The starting design was a 73-residue minibinder with a helix and a set of strands, and it had no well-defined seat on its target: the modelling could not place it with confidence. The target was D,D-heptose 1,7-bisphosphate phosphatase from Myxococcota. Nothing here rests on binding measurements, as every structure and every outcome was computed.

Target sequence: MAGRPGIILDRDGTIIDVVRDPELGVVTTAFHPRQLRLLPGALEGMQQLVAAGFTLAIATNQPGAAKGQIPWDAIERTNGALLDLLRSEGVPIEALEVCPHHPEGGPGGDPALVGPCACRKPAPGMMTKLARTLHLEPSSTWVIGDTPSDVTAARAAGMKAALVFDPRRCELCPLRGGPEASCPSTRPDLAAPRIDRLAESIIAISARADR

Starting binder sequence: MRELRHGDWLIQLHKRRTAVIVTVKNKGRLVFRKEFPVEPDISFYDQFLLLQAGFREFKRQTGVEFPPKYLMD

Backbone model:
């Protein structure tokens, strides 16, 4: 029996913005509900995808506890608040997968979370797990993310990849770009600056494929 | 304990039972120290706000600026 059409979204840089602290000179991911800032077009695009019949899920790397930077309960509370916000706006997220691991960890980090794993993107483990638990058809499922690791994870799971790429924001993300972004194995099927733009294309492509 | 390194600068937050202490060192020498009284159950987020407040005062006193550093990869 064929699975359902799915959308698996990354969290940071895709649904919500990163947290910038110019006084401390750092960029980090959100770790408190007050830091949640939906990116332009993110809510609108997700609403379109729900209305079009896609099953929505989130797959996010959150290594803060492994690195000793953000306690796990802060990560959980922030994710819970995001899911509540999205539901209140008509966007039910059917499942959330979080990879807590980091290959190297950091001072004060949880050693149980340090080392290799199957779930940390670009590995496909979260994508394949979501497909099983939600009965998604991989060839009809899109991963939406903002980094090459999202594209690689999607392809390894037999899914399509859509990249959120806004050049005005990329200059604030020094870990993005370089030779990896041009590699054929990391080339997305679609790219646009906002989820609502991607949603229009995804819906159109899905309608043609159903024929 | 939470810490940031920017070259020779080391910024640290030290949690005690009733205090949060923000320090900044340069080449191992203490340059700035600010102590904030807190309740023992102060949240991680509120500790982060105190780190920001201490560092803001350090910047006001010294004019030091750091380039951005991405902590999550």
């Amino acid at each position: 029996m064929a699975g359902r059409p799915g959308i698996i979204l990354d969290r940071d840089g895709t649904i919500i913005d990163v947290v910038r602290d110019p006084e401390l000179g750092v960029v980090t991911t959100a770790f408190h509900p007050r830091q949640l800032r939906l990116l332009p077009g993110a809510l609108e695009g997700m609403q379109q995808l729900v209305a079009a019949g896609f099953t929505l899920a989130i797959a996010t790397n959150q290594p803060g506890a492994a690195k000793g930077q953000i306690p796990w309960d802060a990560i959980e509370r922030t994710n819970g608040a995001l899911l509540d916000l999205l539901r209140s706006e008509g966007v039910p997220i059917e499942a959330l997968e979080v990879c807590p691991h980091h290959p190297e960890g950091g001072p004060g980090g949880d050693p149980a979370l340090v080392g290799p794993c199957a779930c940390r993107k670009p590995a496909p483990g979260m994508m394949t797990k979501l497909a099983r638990t939600l009965h998604l058809e991989p060839s009809s499922t899109w991963v939406i993310g903002d980094t090459p690791s999202d594209v690689t994870a999607a392809r390894a799971a037999g899914m399509k990849a859509a990249l959120v790429f806004d050049p005005r924001r990329c200059e604030l993300c020094p870990l993005r770009g370089g030779p990896e972004a041009s590699c054929p194995s990391t080339r997305p099927d679609l790219a646009a600056p906002r989820i609502d733009r991607l949603a229009e294309s995804i819906i159109a492509i899905s309608a043609r494929a159903d024929r | 304990m939470r810490e940031l390194r920017h070259g020779d600068w080391l910024i640290q937050l030290h949690k005690r039972r009733t205090a949060v202490i923000v320090t900044v060192k340069n080449k191992g020498r203490l340059v700035f120290r600010k102590e904030f009284p807190v309740e023992p159950d102060i949240s991680f987020y509120d500790q982060f706000l105190l780190l920001q407040a201490g560092f803001r005062e350090f910047k006001r006193q010294t004019g030091v600026e750091f380039p951005p550093k991405y902590l999550m990869d």

The first mutant, M72W, was computed to be about neutral. It replaced a flexible methionine in a loop near the binder's C terminus with a broad, rigid indole ring. Neither version could be placed reliably on the target, so there were no trustworthy contacts to compare, and the starting design remained the running best.

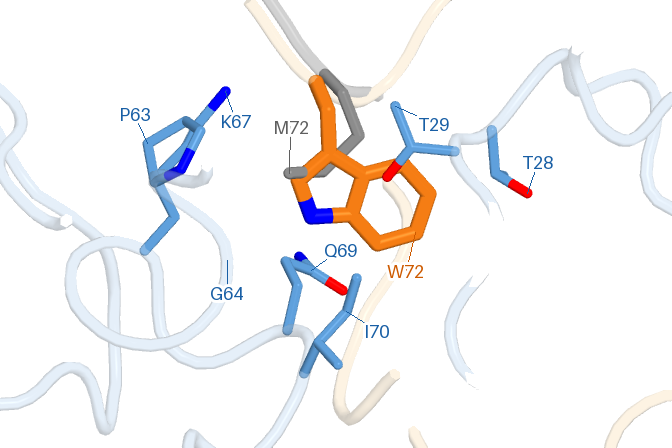
M72W, with the old side chain in gray, the new one in orange and target residues including Thr29, Gly64, Gln69 and Ile70 in blue. Dashes in these pictures mark polar contacts in a single prediction; the text goes by what most predictions agree on, which may be fewer bonds.

With F44M, in the binder's helix, the modelled interaction got weaker. Methionine kept the position hydrophobic but gave up the flat face of an aromatic ring. The binder's placement was uncertain both before and after, so the decline could not be traced to a particular contact. Phe44 was kept.

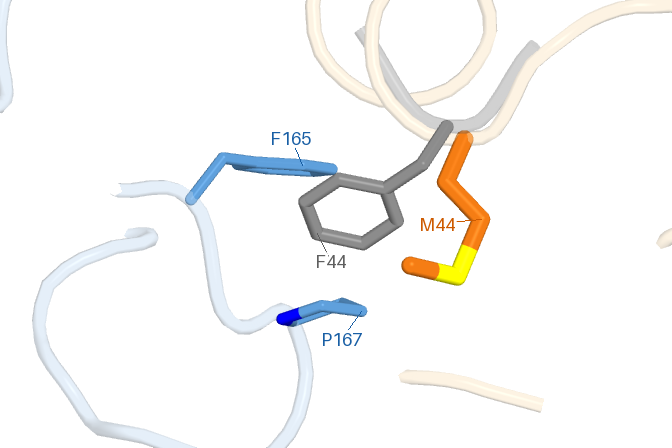
F44M, with the old binder superimposed on the new pose, beside target Phe165 and Pro167.

The mutation F55V, further along the helix, was computed to be strongly favorable. The binder now took up a defined position, with its Val55 resting against target Leu24. A plausible reading was that the phenyl ring had been too bulky to let the helix settle there, while valine offered a hydrophobic surface of suitable size. This mutant became the running best.

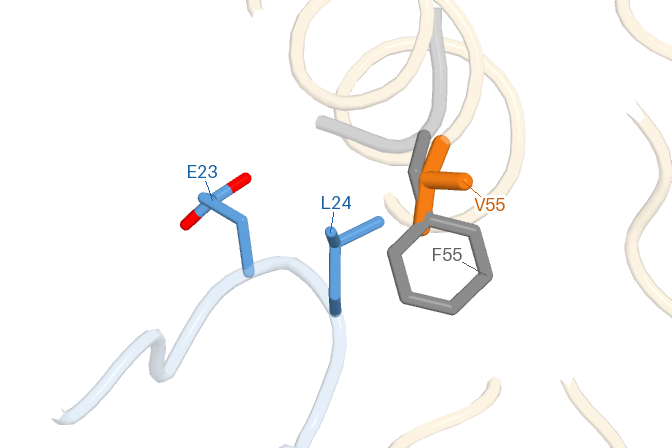
F55V, shown with target Glu23 and Leu24.

Y45S made the modelled interaction much weaker. Tyr45 of the binder's helix had lain against target Phe31 and His32, whereas serine reached only His32. A hydrogen bond appeared elsewhere, between binder Tyr70 and target Arg176, but did not make up the difference. Since both side chains carry a hydroxyl, the loss probably reflected the missing ring and its reach to Phe31. Tyr45 stayed.

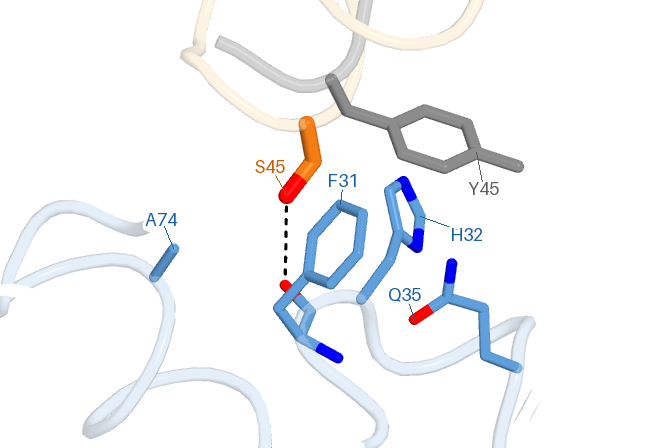
Y45S, shown with target Phe31, His32, Gln35 and Ala74.

With the helix mutation F48Y, the modelled interaction got much stronger. Binder Phe48 had been in contact with target Leu24 and Phe31. Tyrosine preserved that packing and added a hydrogen bond to target Asp21. A phenolic hydroxyl is a good donor to a carboxylate, and the gain likely came from supplying one on a ring that already fitted the site. Tyr48 joined Val55 in the running best.

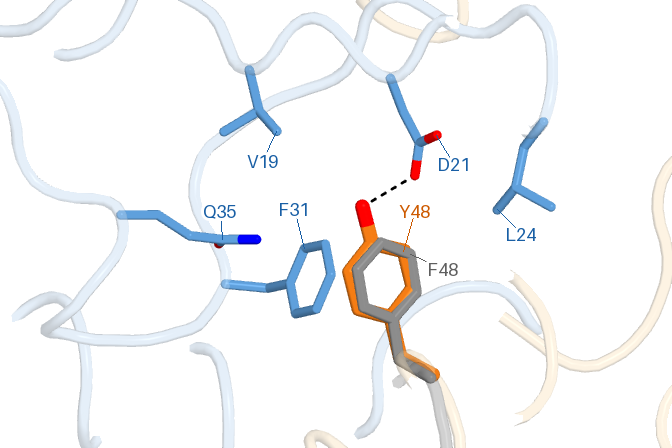
F48Y among target Val19, Asp21, Leu24, Phe31 and Gln35.

At the same position, Y48K was computed to be unfavorable. The lysine formed a salt bridge with target Asp21 and still touched Phe31, but it no longer met Leu24, and binder Tyr45 lost its own contact with target Phe31. Pairing opposite charges apparently did not repay the packing that the aromatic ring had provided, and the mutation was set aside.

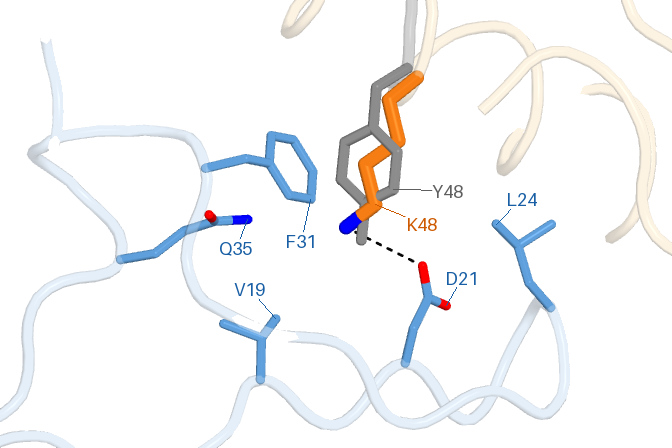
Y48K, with target residues including Asp21, Leu24 and Phe31.

The mutant K59N had a much weaker modelled interaction than the running best. From the binder's helix, Lys59 had donated hydrogen bonds to the backbone of target Pro22 and Glu23; the shorter asparagine only grazed Glu23. The backbone of binder Asp73 gained hydrogen bonds to target Lys67 and His102, without rescuing the result. Lysine's length seemed necessary to reach the carbonyls of this target loop, and its charge may also have suited the acidic surroundings. It was retained.

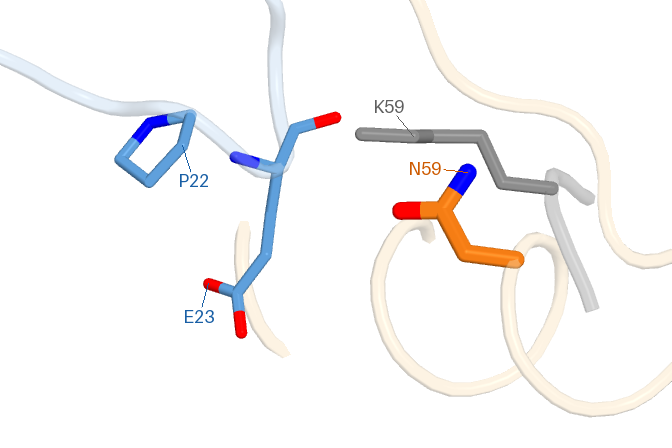
K59N, shown with target Pro22 and Glu23.

Y48L was computed to be strongly unfavorable. Leucine maintained contact with target Phe31 but lost both the hydrogen bond to Asp21 and the packing against Leu24. Elsewhere, binder Tyr45 parted from target Phe31, and binder Tyr70 from target Leu172. Hydrophobic character alone thus appeared insufficient at position 48, and the running best was unchanged.

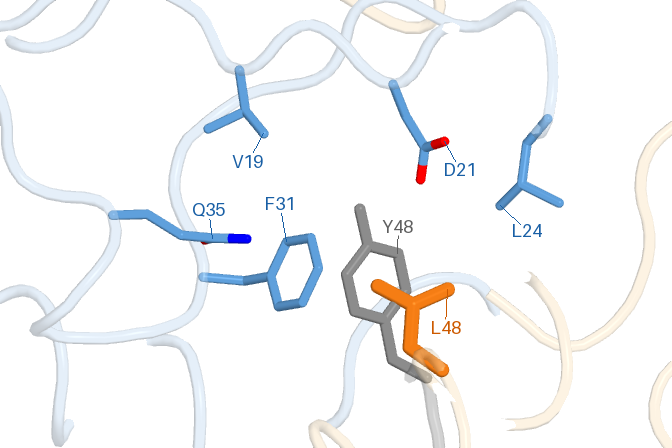
Y48L, with target residues including Asp21, Leu24 and Phe31.

At the binder's C terminus, D73G left the modelled interaction essentially as it was. Asp73 had made a salt bridge with target Lys67 and a backbone hydrogen bond to target Arg120. Glycine only brushed target Thr29 and Asn61, while binder Tyr70 picked up a contact with target Leu175. Polar contacts at a mobile chain end compete with water and may have been worth little, or the new packing may have offset their loss. The mutation was not carried forward.

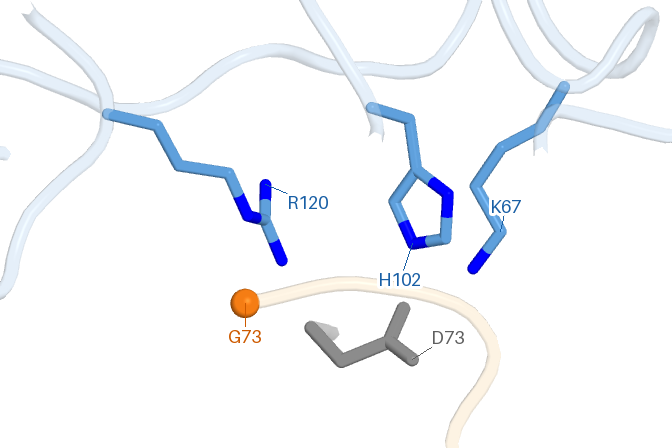
D73G, shown with target Lys67, His102 and Arg120.

When Y48A was introduced, the modelled interaction became much weaker. Alanine still touched target Phe31 but reached neither Asp21 nor Leu24. Binder Tyr70 also left target Leu172, and the backbone of binder Asp73 gained a hydrogen bond to target His102. Tyr48 was kept. Phenylalanine, leucine and alanine all fell far short of it, and lysine less so, which suggested that a polar partner for target Asp21 mattered greatly and worked best when carried on a ring.

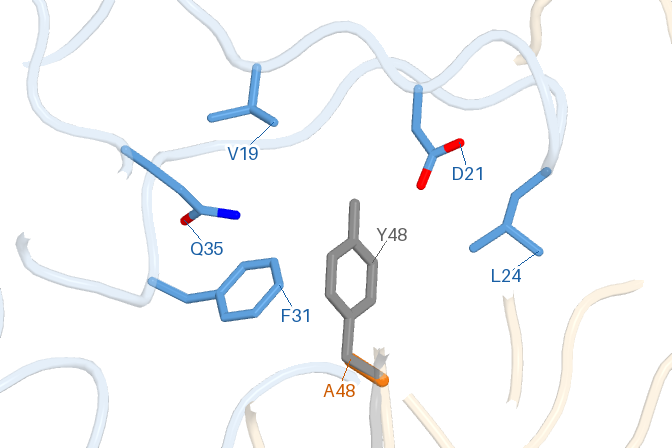
Y48A, with target residues including Asp21, Leu24 and Phe31.

V55K was computed to be highly unfavorable. Binder Val55 had sat against target Leu24, and with lysine in its place the complex no longer had a dependable arrangement. No new contacts could be read, but a long, charged side chain was presumably a poor match for a close hydrophobic contact. Placement had been uncertain with the bulky phenylalanine here as well. Valine remained.

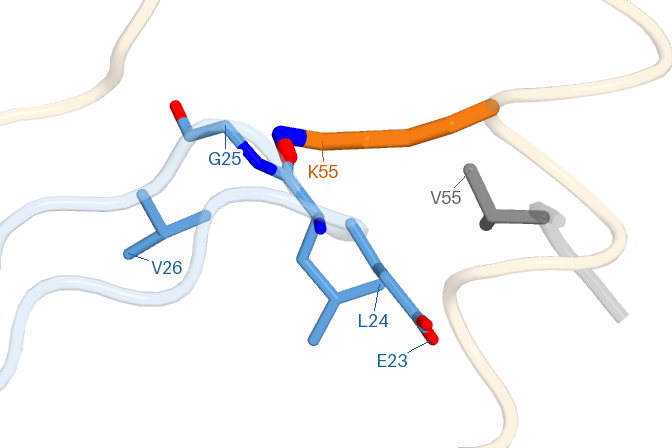
V55K, shown with target Glu23, Leu24, Gly25 and Val26.

In the binder's first strand, L4K weakened the modelled interaction by a wide margin. Leu4 had nestled against target Leu24 and Val26, whereas lysine made only a glancing contact with Val26. The binder's tail also shifted, with Tyr70 trading target Leu172 for Leu175 and Met72 meeting target Pro63. The likeliest cause of the decline was the loss of nonpolar cover for this aliphatic patch, which offered no partner for a charge. The mutant was dropped.

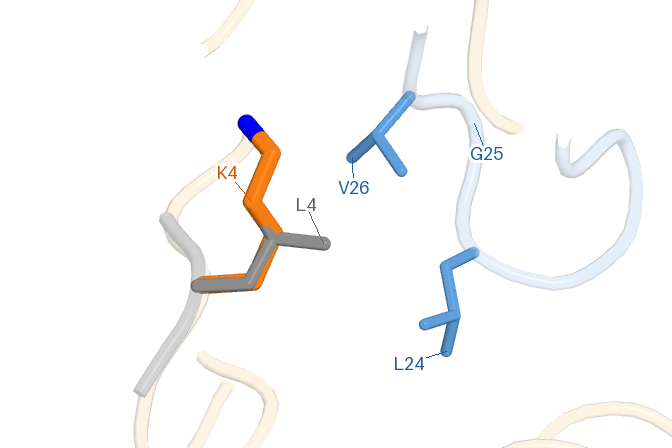
L4K, shown with target Leu24, Gly25 and Val26.

The mutation V55A was computed to be unfavorable. Alanine touched target Glu23 in place of Leu24. Binder Lys59 also lost its hydrogen bonds to the backbone of target Pro22 and Glu23, and binder Tyr70 its contact with target Leu172. Valine, which was kept, may therefore have helped to position the next turn of the helix. Too small a side chain here seemed less costly than a bulky or charged one.

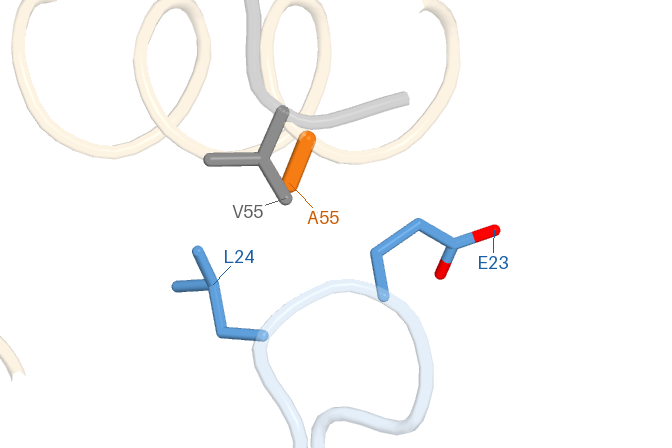
V55A, shown with target Glu23 and Leu24.

With L4I, the modelled interaction got stronger. Isoleucine lay against target Leu24 and Val26 just as leucine had, so its direct partners did not explain the gain. Binder Met1 newly met target Thr28 and Phe31, while binder Tyr70 lost contact with target Leu172. Beta-branched residues favor extended conformations, and isoleucine may have steadied the strand and helped to seat the N terminus. This mutant became the running best.

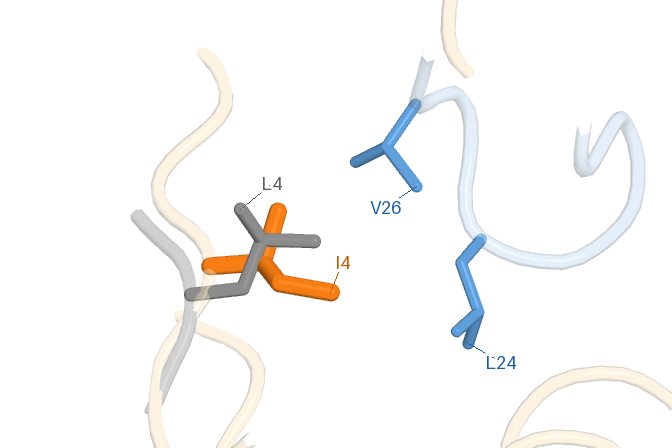
L4I, shown with target Leu24 and Val26.

H6S, on the same strand, gave a weaker modelled interaction. Binder His6 had hydrogen-bonded to the backbone of target Leu24 and Gly25 and rested on Gly25, whereas serine made no lasting contact with the target. Glycine leaves the main chain accessible, and the imidazole ring probably exploited this from a distance that serine could not span. His6 was retained.

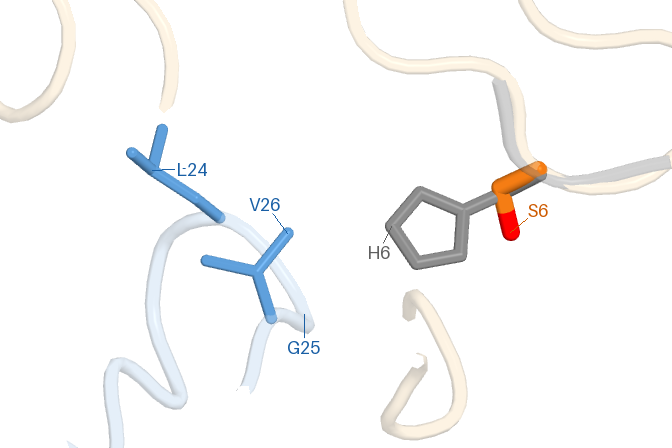
H6S, shown with target Leu24, Gly25 and Val26.

The best design overall combined F55V, F48Y and L4I, and its modelled interaction was much stronger than that of the starting design, with a confidently predicted interface.

Final binder sequence: MREIRHGDWLIQLHKRRTAVIVTVKNKGRLVFRKEFPVEPDISFYDQYLLLQAGVREFKRQTGVEFPPKYLMD

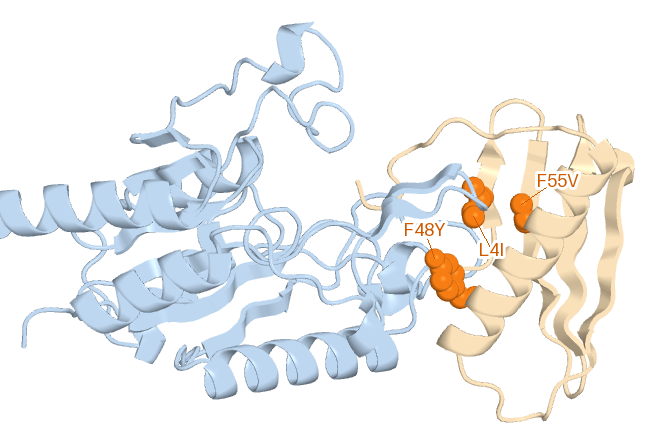
The whole final complex, with the target in pale blue, the binder in pale orange and the side chains that differ from the start (Ile4, Tyr48 and Val55) as orange spheres.

The predictions favored a binder that gripped the target segment from Asp21 to Val27 and covered the nearby Phe31. Target Leu24 was the hydrophobic center, surrounded by binder Ile4, Tyr48, Leu51, Gln52 and Val55. Position 55 was best served by a compact nonpolar side chain, and position 4 by an aliphatic one, with isoleucine ahead of leucine. Position 48 called for tyrosine, whose ring spanned target Leu24 and Phe31 while its hydroxyl engaged Asp21. The rings of binder Tyr45 and Phe44 also lay against target Phe31, although Phe44 was varied only while the binder's placement was uncertain.

Around this core, the predictions favored polar side chains long enough to reach the target's backbone, namely histidine at binder position 6 and lysine at 59. In the final model, binder Arg56 and Lys59 also formed salt bridges with target Glu23, and binder Lys69 and Leu71 paired main chain to main chain with the target strand around Val27, though positions 56, 69 and 71 were never varied. Binder Asp73 tolerated the loss of its side chain. The choices to avoid, by these predictions, were lysine at positions 4, 48 or 55, a side chain much larger or smaller than valine at 55, removal of the hydroxyl or ring at 48, and shortening of the side chains at 6, 45 and 59.